Substitutions in a minibinder against a Bacillota redoxin domain

The binder covers a surface made largely of loops, with exposed hydrophobic side chains set among polar groups and open backbone. The target is a redoxin domain-containing protein from Bacillota, and the binder has 75 residues.

Target sequence: MMLKVGDKLPRFELNDQNENIVSSDQFEGKKLLLSWHPLGFTSVCTDQMRDLAKNYEEITAKGYVPLGFSVDTQPAKFVWANSIGIDYDEIKLLSDFNPFGAYAKELGIFSEDIGASERVNILVDENGVVTWIKVYEKSEYPDFDEVLANL

Starting binder: RLFPNVSREELVLHFVAENVAAARLAKGGPLTDDDVRAAREAGRELAARLGVDLSDVDVSDPELVERLRAFVDQF

Co-folded model of the target and the binder:
């Protein structure tokens, strides 16, 4: 069953692009922006992650921690982040590869048809409760002004 | 097997498709069929470094090449 507004976000513990463990416990008392995409290195996914970086100051000024997610492997996240100019001090890219798509499956946003996550932006409040969620078509470039309007 | 909850098709798709997409990004333009084949081999080599044996995948299979191109173009 898919994650919905009002749900408590399930705990995660995943490697980021630099092989550091990032868990939801590290952000207790903070709001989260979880930005999911299907496959790294692709055009829309790249623009989606660059929008997190471009808007980092506004996102954090509103009390949110921005995080990118996909089932891509940790080594892929490392190469991709460097290739597209993601500053590690700002944006962590988390790998849901091992166990494969396990967190995406727990959230109900894993697509068996493509073997990857759906494209989804999720806002979570300081109590770990989902306040906004939008599922996009796989080729749809998210309107980031809409995300910002809901922070 | 290192990733027991991942089907073989999913492993092939992700390791190979990721490398095709990465080659596309690095080139900044359309890939030739030879570029796609080279990226597939690089993906198979990456899989091997992570303990996933895809050595029996036919890198010359034109159906797989077209499926990978179509898959990557969705995103």
């Amino acid at each position: 069953m898919m994650l919905k507004v009002g749900d408590k976000l399930p705990r995660f513990e995943l490697n980021d692009q630099n092989e550091n463990i990032v868990s939801s416990d590290q952000f207790e008392g903070k709001k989260l922006l979880l930005s999911w995409h299907p496959l790294g290195f692709t055009s829309v996914c790249t623009d989606q992650m660059r929008d997190l970086a471009k808007n980092y100051e506004e996102i954090t000024a509103k009390g949110y921690v921005p995080l990118g997610f996909s089932v891509d492997t940790q080594p892929a996240k490392f190469v991709w982040a460097n290739s597209i100019g993601i500053d590690y001090d700002e944006i962590k890219l988390l790998s849901d590869f091992n166990p494969f798509g396990a967190y995406a499956k727990e959230l109900g946003i894993f697509s068996e048809d493509i073997g990857a996550s759906e494209r989804v932006n999720i806002l979570v409040d300081e109590n770990g409760v989902v306040t906004w969620i939008k599922v996009y078509e796989k080729s749809e470039y998210p309107d980031f002004d809409e995300v910002l309007a809901n922070l | 097997r290192l990733f027991p909850n991942v089907s073989r098709e999913e492993l092939v798709l992700h390791f190979v498709a990721e490398n095709v997409a990465a080659a596309r990004l690095a080139k900044g333009g359309p890939l030739t069929d030879d570029d796609v084949r080279a990226a597939r081999e690089a993906g198979r080599e990456l899989a091997a470094r992570l303990g996933v044996d895809l050595s029996d995948v036919d890198v010359s299979d034109p159906e797989l090449v077209e499926r990978l191109r179509a898959f990557v173009d969705q995103f």

In the starting model, binder helix 1 runs from target F100 and F97, past D72, to F41. The binder's N-terminal loop lies by target F97, N98 and F100, while its C-terminal end meets target P38 through C45, I114 and K138. All structures and binding outcomes here are computed, and none has been measured. Each step makes one or more substitutions in the parent, the best design up to that point.

Step 1. E18→S shortens a binder glutamate in helix 1 that rests against target D72, a like charge. The variant scores level with the parent, which is retained. No reliable pose emerges, but removing the charge is evidently not enough to improve the prediction.

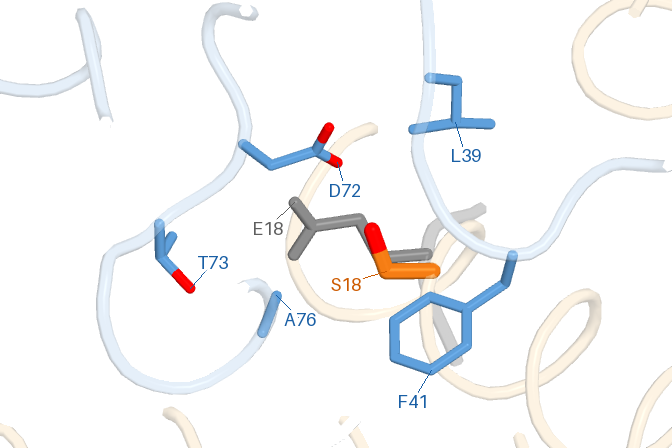
E18→S near target L39, F41, D72, T73 and A76, with the old side chain gray, the new one orange and target residues blue. Throughout, dashed lines are the polar contacts of just the one model drawn; only those that persist from model to model count as bonds in the text.

Step 2. L13→F enlarges a helix 1 residue that only grazes target I114. Predicted binding is essentially unchanged, and the parent stays. The complex is too uncertain to show whether the ring finds a partner.

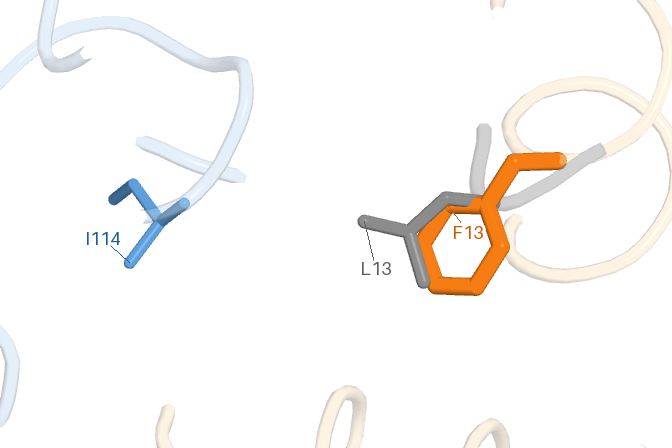
L13→F beside target I114.

Step 3. F3→I + E18→Q + F75→H alters three contact sites. Binder F3 lies on target F97 and N98, E18 on target D72, and the terminal F75 among target P38, L39, T42, I114 and K138. The result is a predicted loss and is discarded. The pose is unresolved, though giving up two phenyl rings at largely nonpolar sites is a plausible cost.

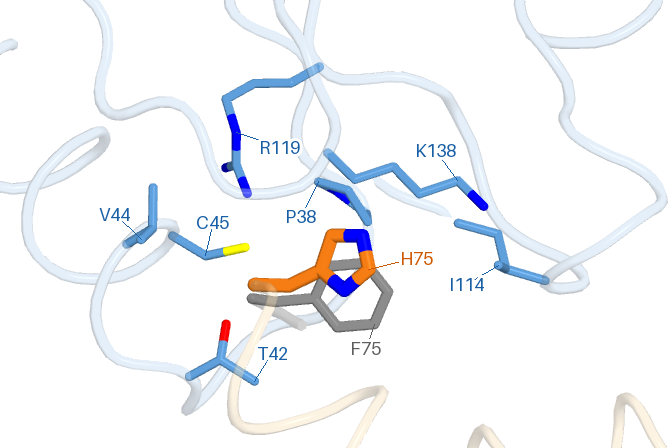
F75→H with target P38, T42, V44, C45, I114, R119 and K138.

Step 4. In E10→Q + L25→F + L50→Y, binder E10 starts on target F100 and close to the like-charged E112, L25 touches target F41, and L50, in helix 2, has no stable contact. This variant scores above the parent and replaces it. Q10 keeps the F100 contact without the charge, F25 reaches beyond target F41 to T46, S83 and I84, and Y50 meets target P75. Relieved repulsion and wider packing could both contribute, and their shares cannot be separated.

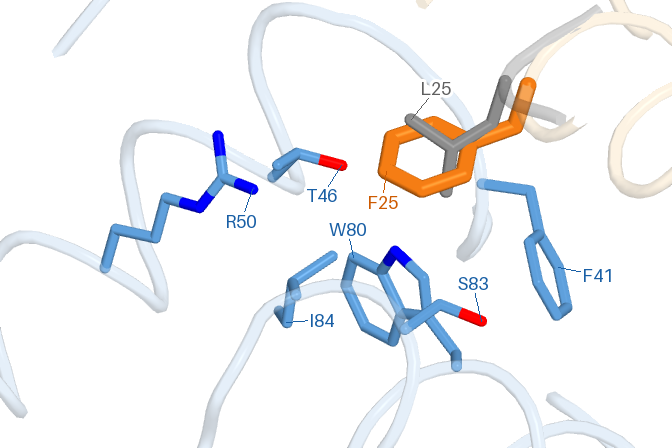
L25→F with target F41, T46, R50, W80, S83 and I84.

Step 5. F15→Y + A22→L + Y50→W adds bulk to binder residues that contact target F97, F41 and P75, respectively. The combination is expected to reduce affinity and is dropped. Crowding at one of these sites is possible, but no dependable pose is available to locate it.

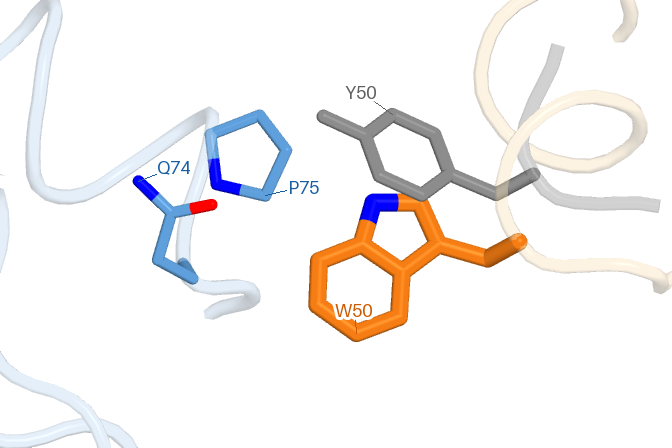
Y50→W near target Q74 and P75.

Step 6. F71→Y adds a hydroxyl to the binder's helix 3 ring that sits against target L39 and I114. A predicted gain follows, and Y71 is carried forward. The tyrosine preserves both contacts and hydrogen-bonds to the I114 backbone, which probably explains the benefit: the ring still covers nonpolar surface while its hydroxyl finds a partner. Elsewhere, binder Q10 gains a hydrogen bond to target E112.

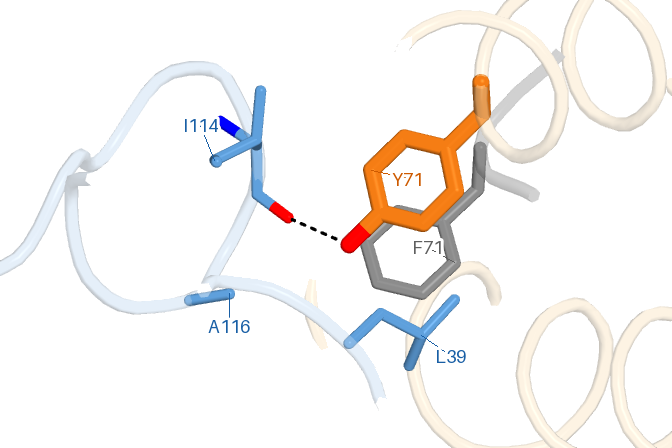
F71→Y with target L39, I114 and A116.

Step 7. F3→D + P4→F + N5→L rewrites the binder's N-terminal loop. In the parent, F3 contacts target F97 and F100, P4 contacts target P99, and the N5 backbone hydrogen-bonds to target K105. The variant is a poorer predicted binder and is set aside. D3 touches only P99, F4 has no lasting contact, L5 merely brushes K105, and binder L2 loses its backbone bond to F100. The loop appears to loosen, perhaps in part because aspartate suits an aromatic patch poorly.

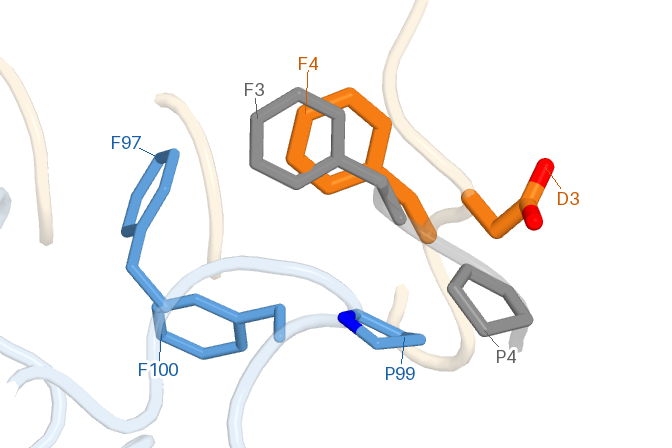
F3→D and P4→F near target F97, P99 and F100, with the old binder superposed on the new pose.

Step 8. L2→A + V6→A + R40→L trims two binder loop residues and replaces a helix 2 arginine that has no stable target contact. L2 lies on target N98 and shares a backbone hydrogen bond with F100, which V6 also touches. The set is expected to enhance affinity and becomes the parent. A2 hardly reaches N98, A6 stays on F100, and L40 remains off the interface. More contacts are lost than made, so they do not account for the gain.

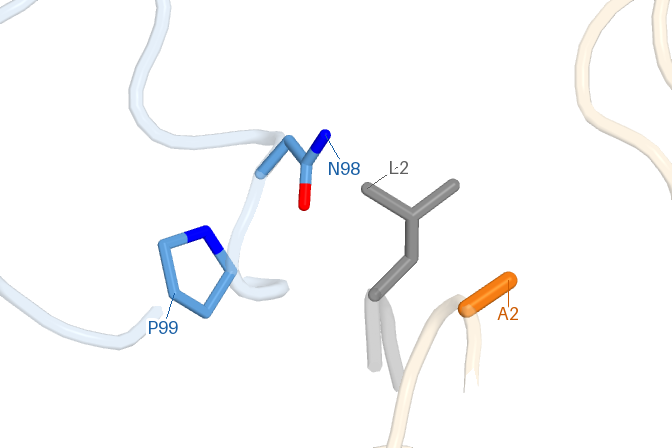
L2→A beside target N98 and P99.

Step 9. N5→V + H14→E + F25→T changes sites along the binder's loop and helix 1. N5 bonds to target K105 and the F100 backbone, H14 sits among target V71, F97 and F100, and F25 covers target F41, S83 and I84. The predicted loss is large, and the parent stands. With no trustworthy pose, the likely costs can only be inferred: a charge placed in a nonpolar site, a missing amide and a missing ring.

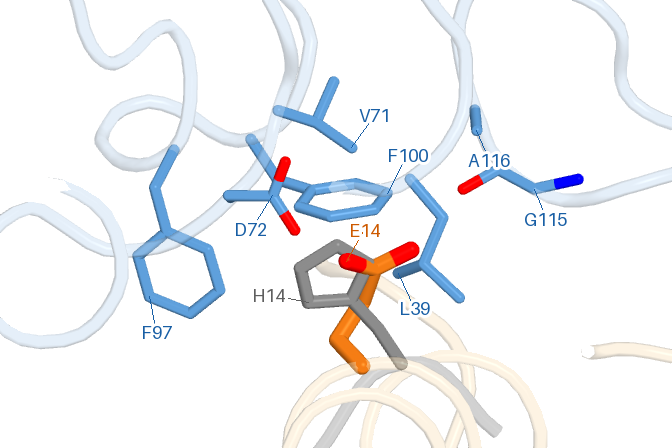
H14→E with target L39, V71, D72, F97, F100, G115 and A116.

Step 10. E18→I replaces the binder glutamate, which now hydrogen-bonds to target T73 and touches A76 while remaining near D72. The variant scores above the parent and is adopted. I18 packs instead against target L39, G40 and F41. Since serine gave no benefit in step 1, this nonpolar packing seems to matter more than charge removal alone, and to outweigh the lost hydrogen bonds.

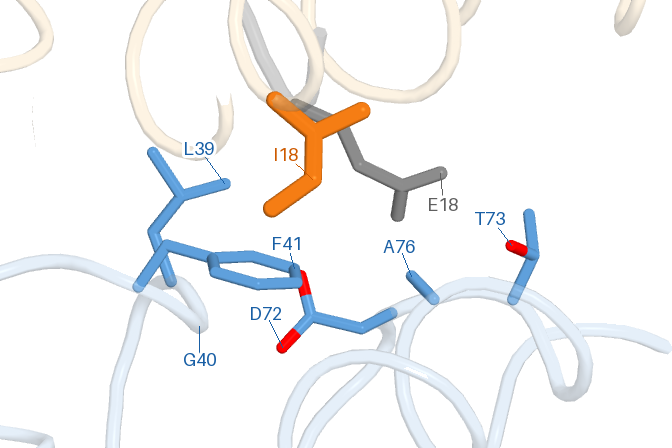
E18→I with target L39, G40, F41, D72, T73 and A76.

Step 11. Q10→V removes a binder amide that hydrogen-bonds to target E112, on a side chain touching F100 and G115. Predicted binding falls sharply, so Q10 stays. Valine keeps the packing but cannot make the bond, and binder F15 and Y50 lose contact with target T73 and P75. The cost in this parent may reflect a wider shift in fit as well as the missing bond.

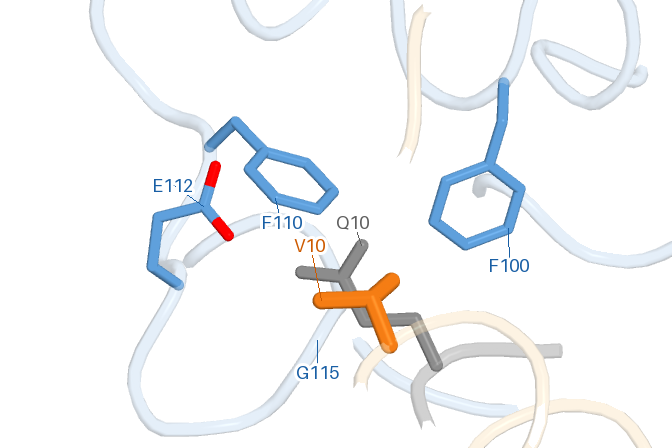
Q10→V with target F100, F110, E112 and G115.

Step 12. In A2→R + V16→F + I18→S, the first two binder positions have no persistent target contact, while I18 rests on target L39, G40 and F41. The variant scores about the same and is not kept. R2 and F16 stay off the target, and S18 only skims it. Losing the isoleucine packing might be expected to cost something; either the other substitutions compensate or the packing is not essential.

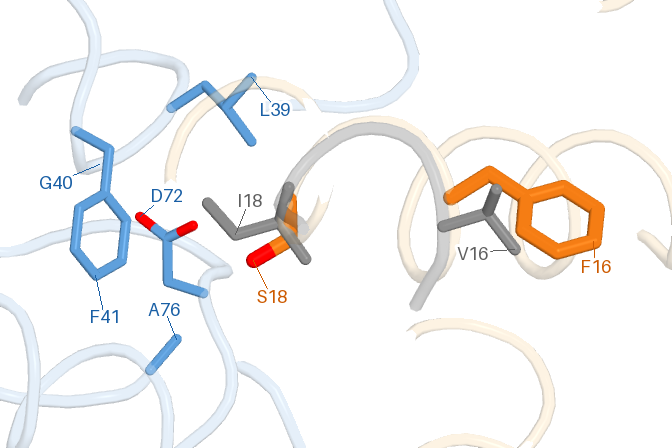
I18→S and V16→F, with target L39, G40, F41, D72 and A76.

Step 13. L68→I exchanges isomers at a binder helix 3 position with no stable target contact. There is no clear predicted change, and the parent is retained. I68 also stays off the target, and the small contact shifts along helix 1 have no evident net effect.

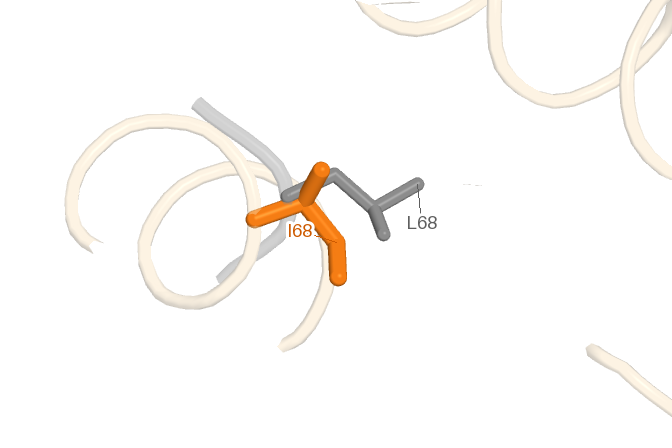
L68→I, with no target residue close enough to draw.

Step 14. Y71→F removes the hydroxyl from the binder ring that contacts target L39 and I114 and bonds to the I114 backbone. The variant scores below the parent, so tyrosine remains. F71 still touches I114 but loses the hydrogen bond and the L39 contact. This reversal of step 6 supports a real role for the hydroxyl in the models.

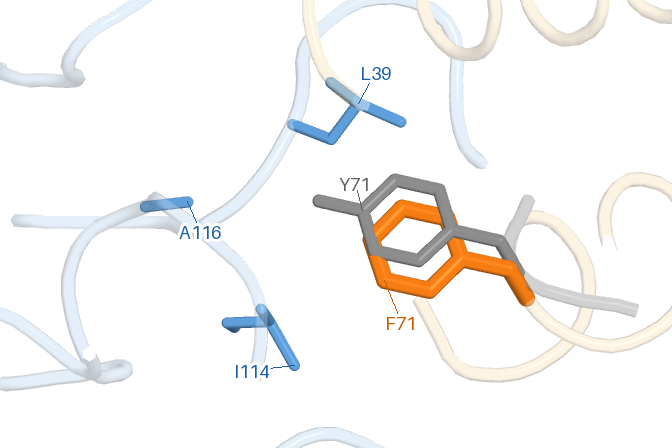
Y71→F with target L39, I114 and A116.

Step 15. L11→I + I18→F + R49→S acts on binder L11, which brushes target F97, on I18, which lies against target L39, G40 and F41, and on R49, which has no regular contact. The variant is a much poorer predicted binder and is rejected. I11 now packs against F97, F18 trades L39 for A76, and S49 stays off the target. Binder F75 also loses its backbone bond to target C45. The ring at 18 may be too bulky, although it is not tested alone.

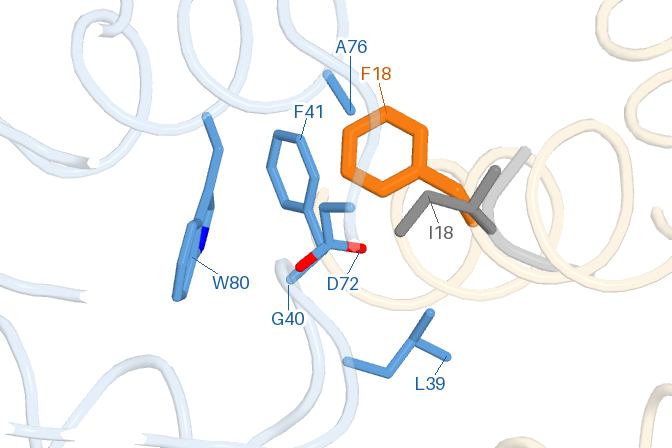
I18→F with target L39, G40, F41, D72, A76 and W80.

Step 16. V12→L + A17→G + L68→I changes three binder helix residues, none in steady contact with the target. The predicted gain is large, and all three are carried forward. G17 just reaches target L39, while L12 and I68 remain off the interface. Binder Q10 moves from target F100 to F110 and adds a bond to the E112 backbone, and L11 takes up F100. A reseating of helix 1 may be responsible. L68→I was neutral alone, which points to the other two substitutions or to the combination.

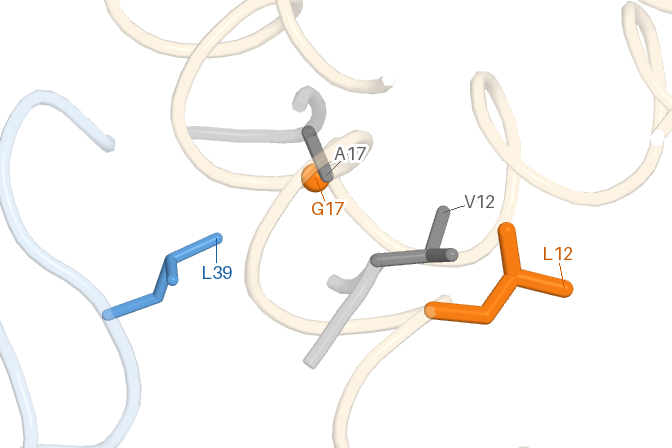
A17→G and V12→L, with target L39.

Step 17. Q10→M + L13→I + A22→R alters three helix 1 contacts. Binder Q10 bonds to the side chain and backbone of target E112, L13 lies on target I114, and A22 on target F41. The variant scores far below the parent and is discarded. M10 packs against target F100, F110 and E112 without hydrogen bonds, I13 barely reaches I114, and R22 extends over F41 to V79. Binder F75 loses a bond to target R119. Several of these changes could share the cost.

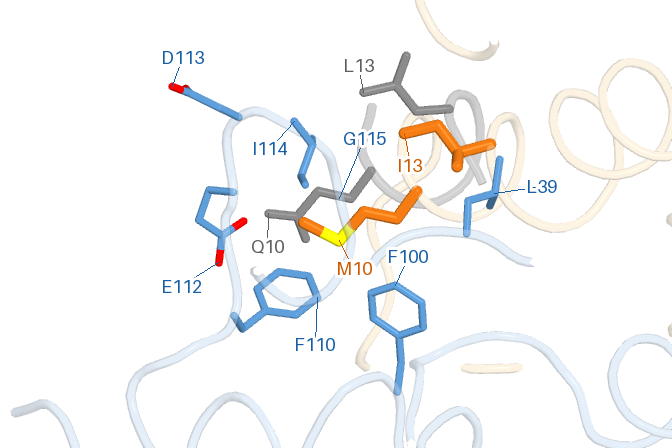
Q10→M and L13→I with target L39, F100, F110, E112, D113, I114 and G115.

Step 18. Q10→V is applied to the current parent, where the binder glutamine contacts target F110 and G115 and hydrogen-bonds to E112. Predicted affinity holds roughly steady, and Q10 is retained. V10 packs against target F100, E112 and G115. The contrast with step 11 suggests that the E112 bonds are dispensable in this background and that the position's needs depend on how the helix sits.

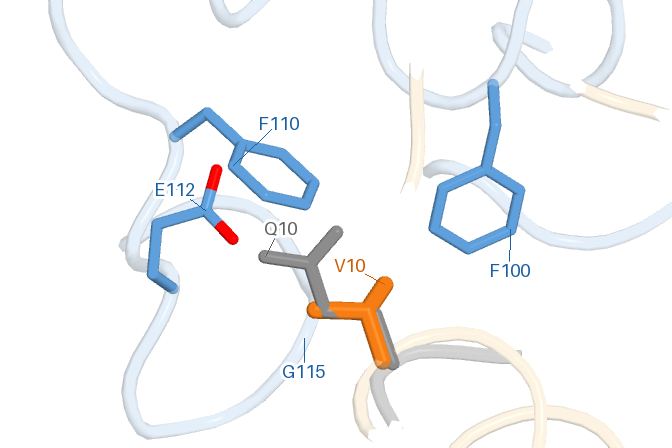
Q10→V in the current parent, with target F100, F110, E112 and G115.

Step 19. Q10→K + F25→I + V72→Y replaces the binder glutamine bonded to target E112, the ring on target F41, S83 and I84, and a valine that skims target L39 and T42. A large predicted loss leaves the parent in place. K10 bonds to the target D113 backbone instead of pairing with E112, I25 keeps only F41, and Y72 settles on L39. Binder L13 and N5 lose their contacts with target I114 and K105. Reduced coverage at position 25 is one plausible contributor.

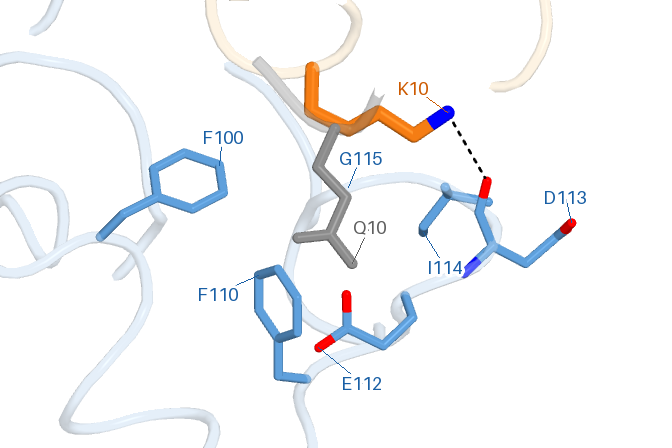
Q10→K with target F100, F110, E112, D113, I114 and G115.

The best design is the product of step 16, combining the substitutions of steps 4, 6, 8, 10 and 16. It scores far above the starting binder, and its interface is predicted with confidence.

Final binder: RAFPNASREQLLLHFVGINVAAARFAKGGPLTDDDVRAALEAGRELAARYGVDLSDVDVSDPELVERIRAYVDQF

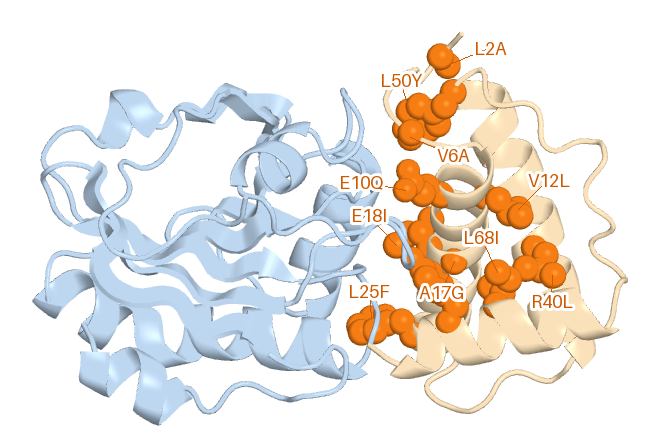
The final complex, with the target pale blue, the binder pale orange and side chains that differ from the start as orange spheres.

The predictions favor a binder that covers the target's exposed hydrophobic residues and bonds to the loop backbone beside them. Target F97 and F100 are covered by binder F3, A6, L11, H14 and F15, with N5 adding hydrogen bonds to F100 and K105. Around target F41, the favored pattern is a branched aliphatic residue at 18, alanines at 21 and 22, and a phenylalanine at 25 that reaches S83 and I84. At target I114, tyrosine is preferred to phenylalanine at binder 71, probably for its backbone hydrogen bond. The terminal F75 lies among target P38, L39, T42, I114 and K138, while its backbone bonds to T42, V44, C45 and R119. Near target E112, a neutral glutamine at 10 is the most consistent choice, although valine is tolerated in the final background.

The predictions argue against acidic side chains facing target D72, E112 or the F97 and F100 patch. They also disfavor replacing the rings at binder 3, 25 and 75, or adding bulk at 22, though most of these cautions rest on combined substitutions. Binder positions with little or no target contact deserve attention too, since the largest predicted gain comes from a set of them.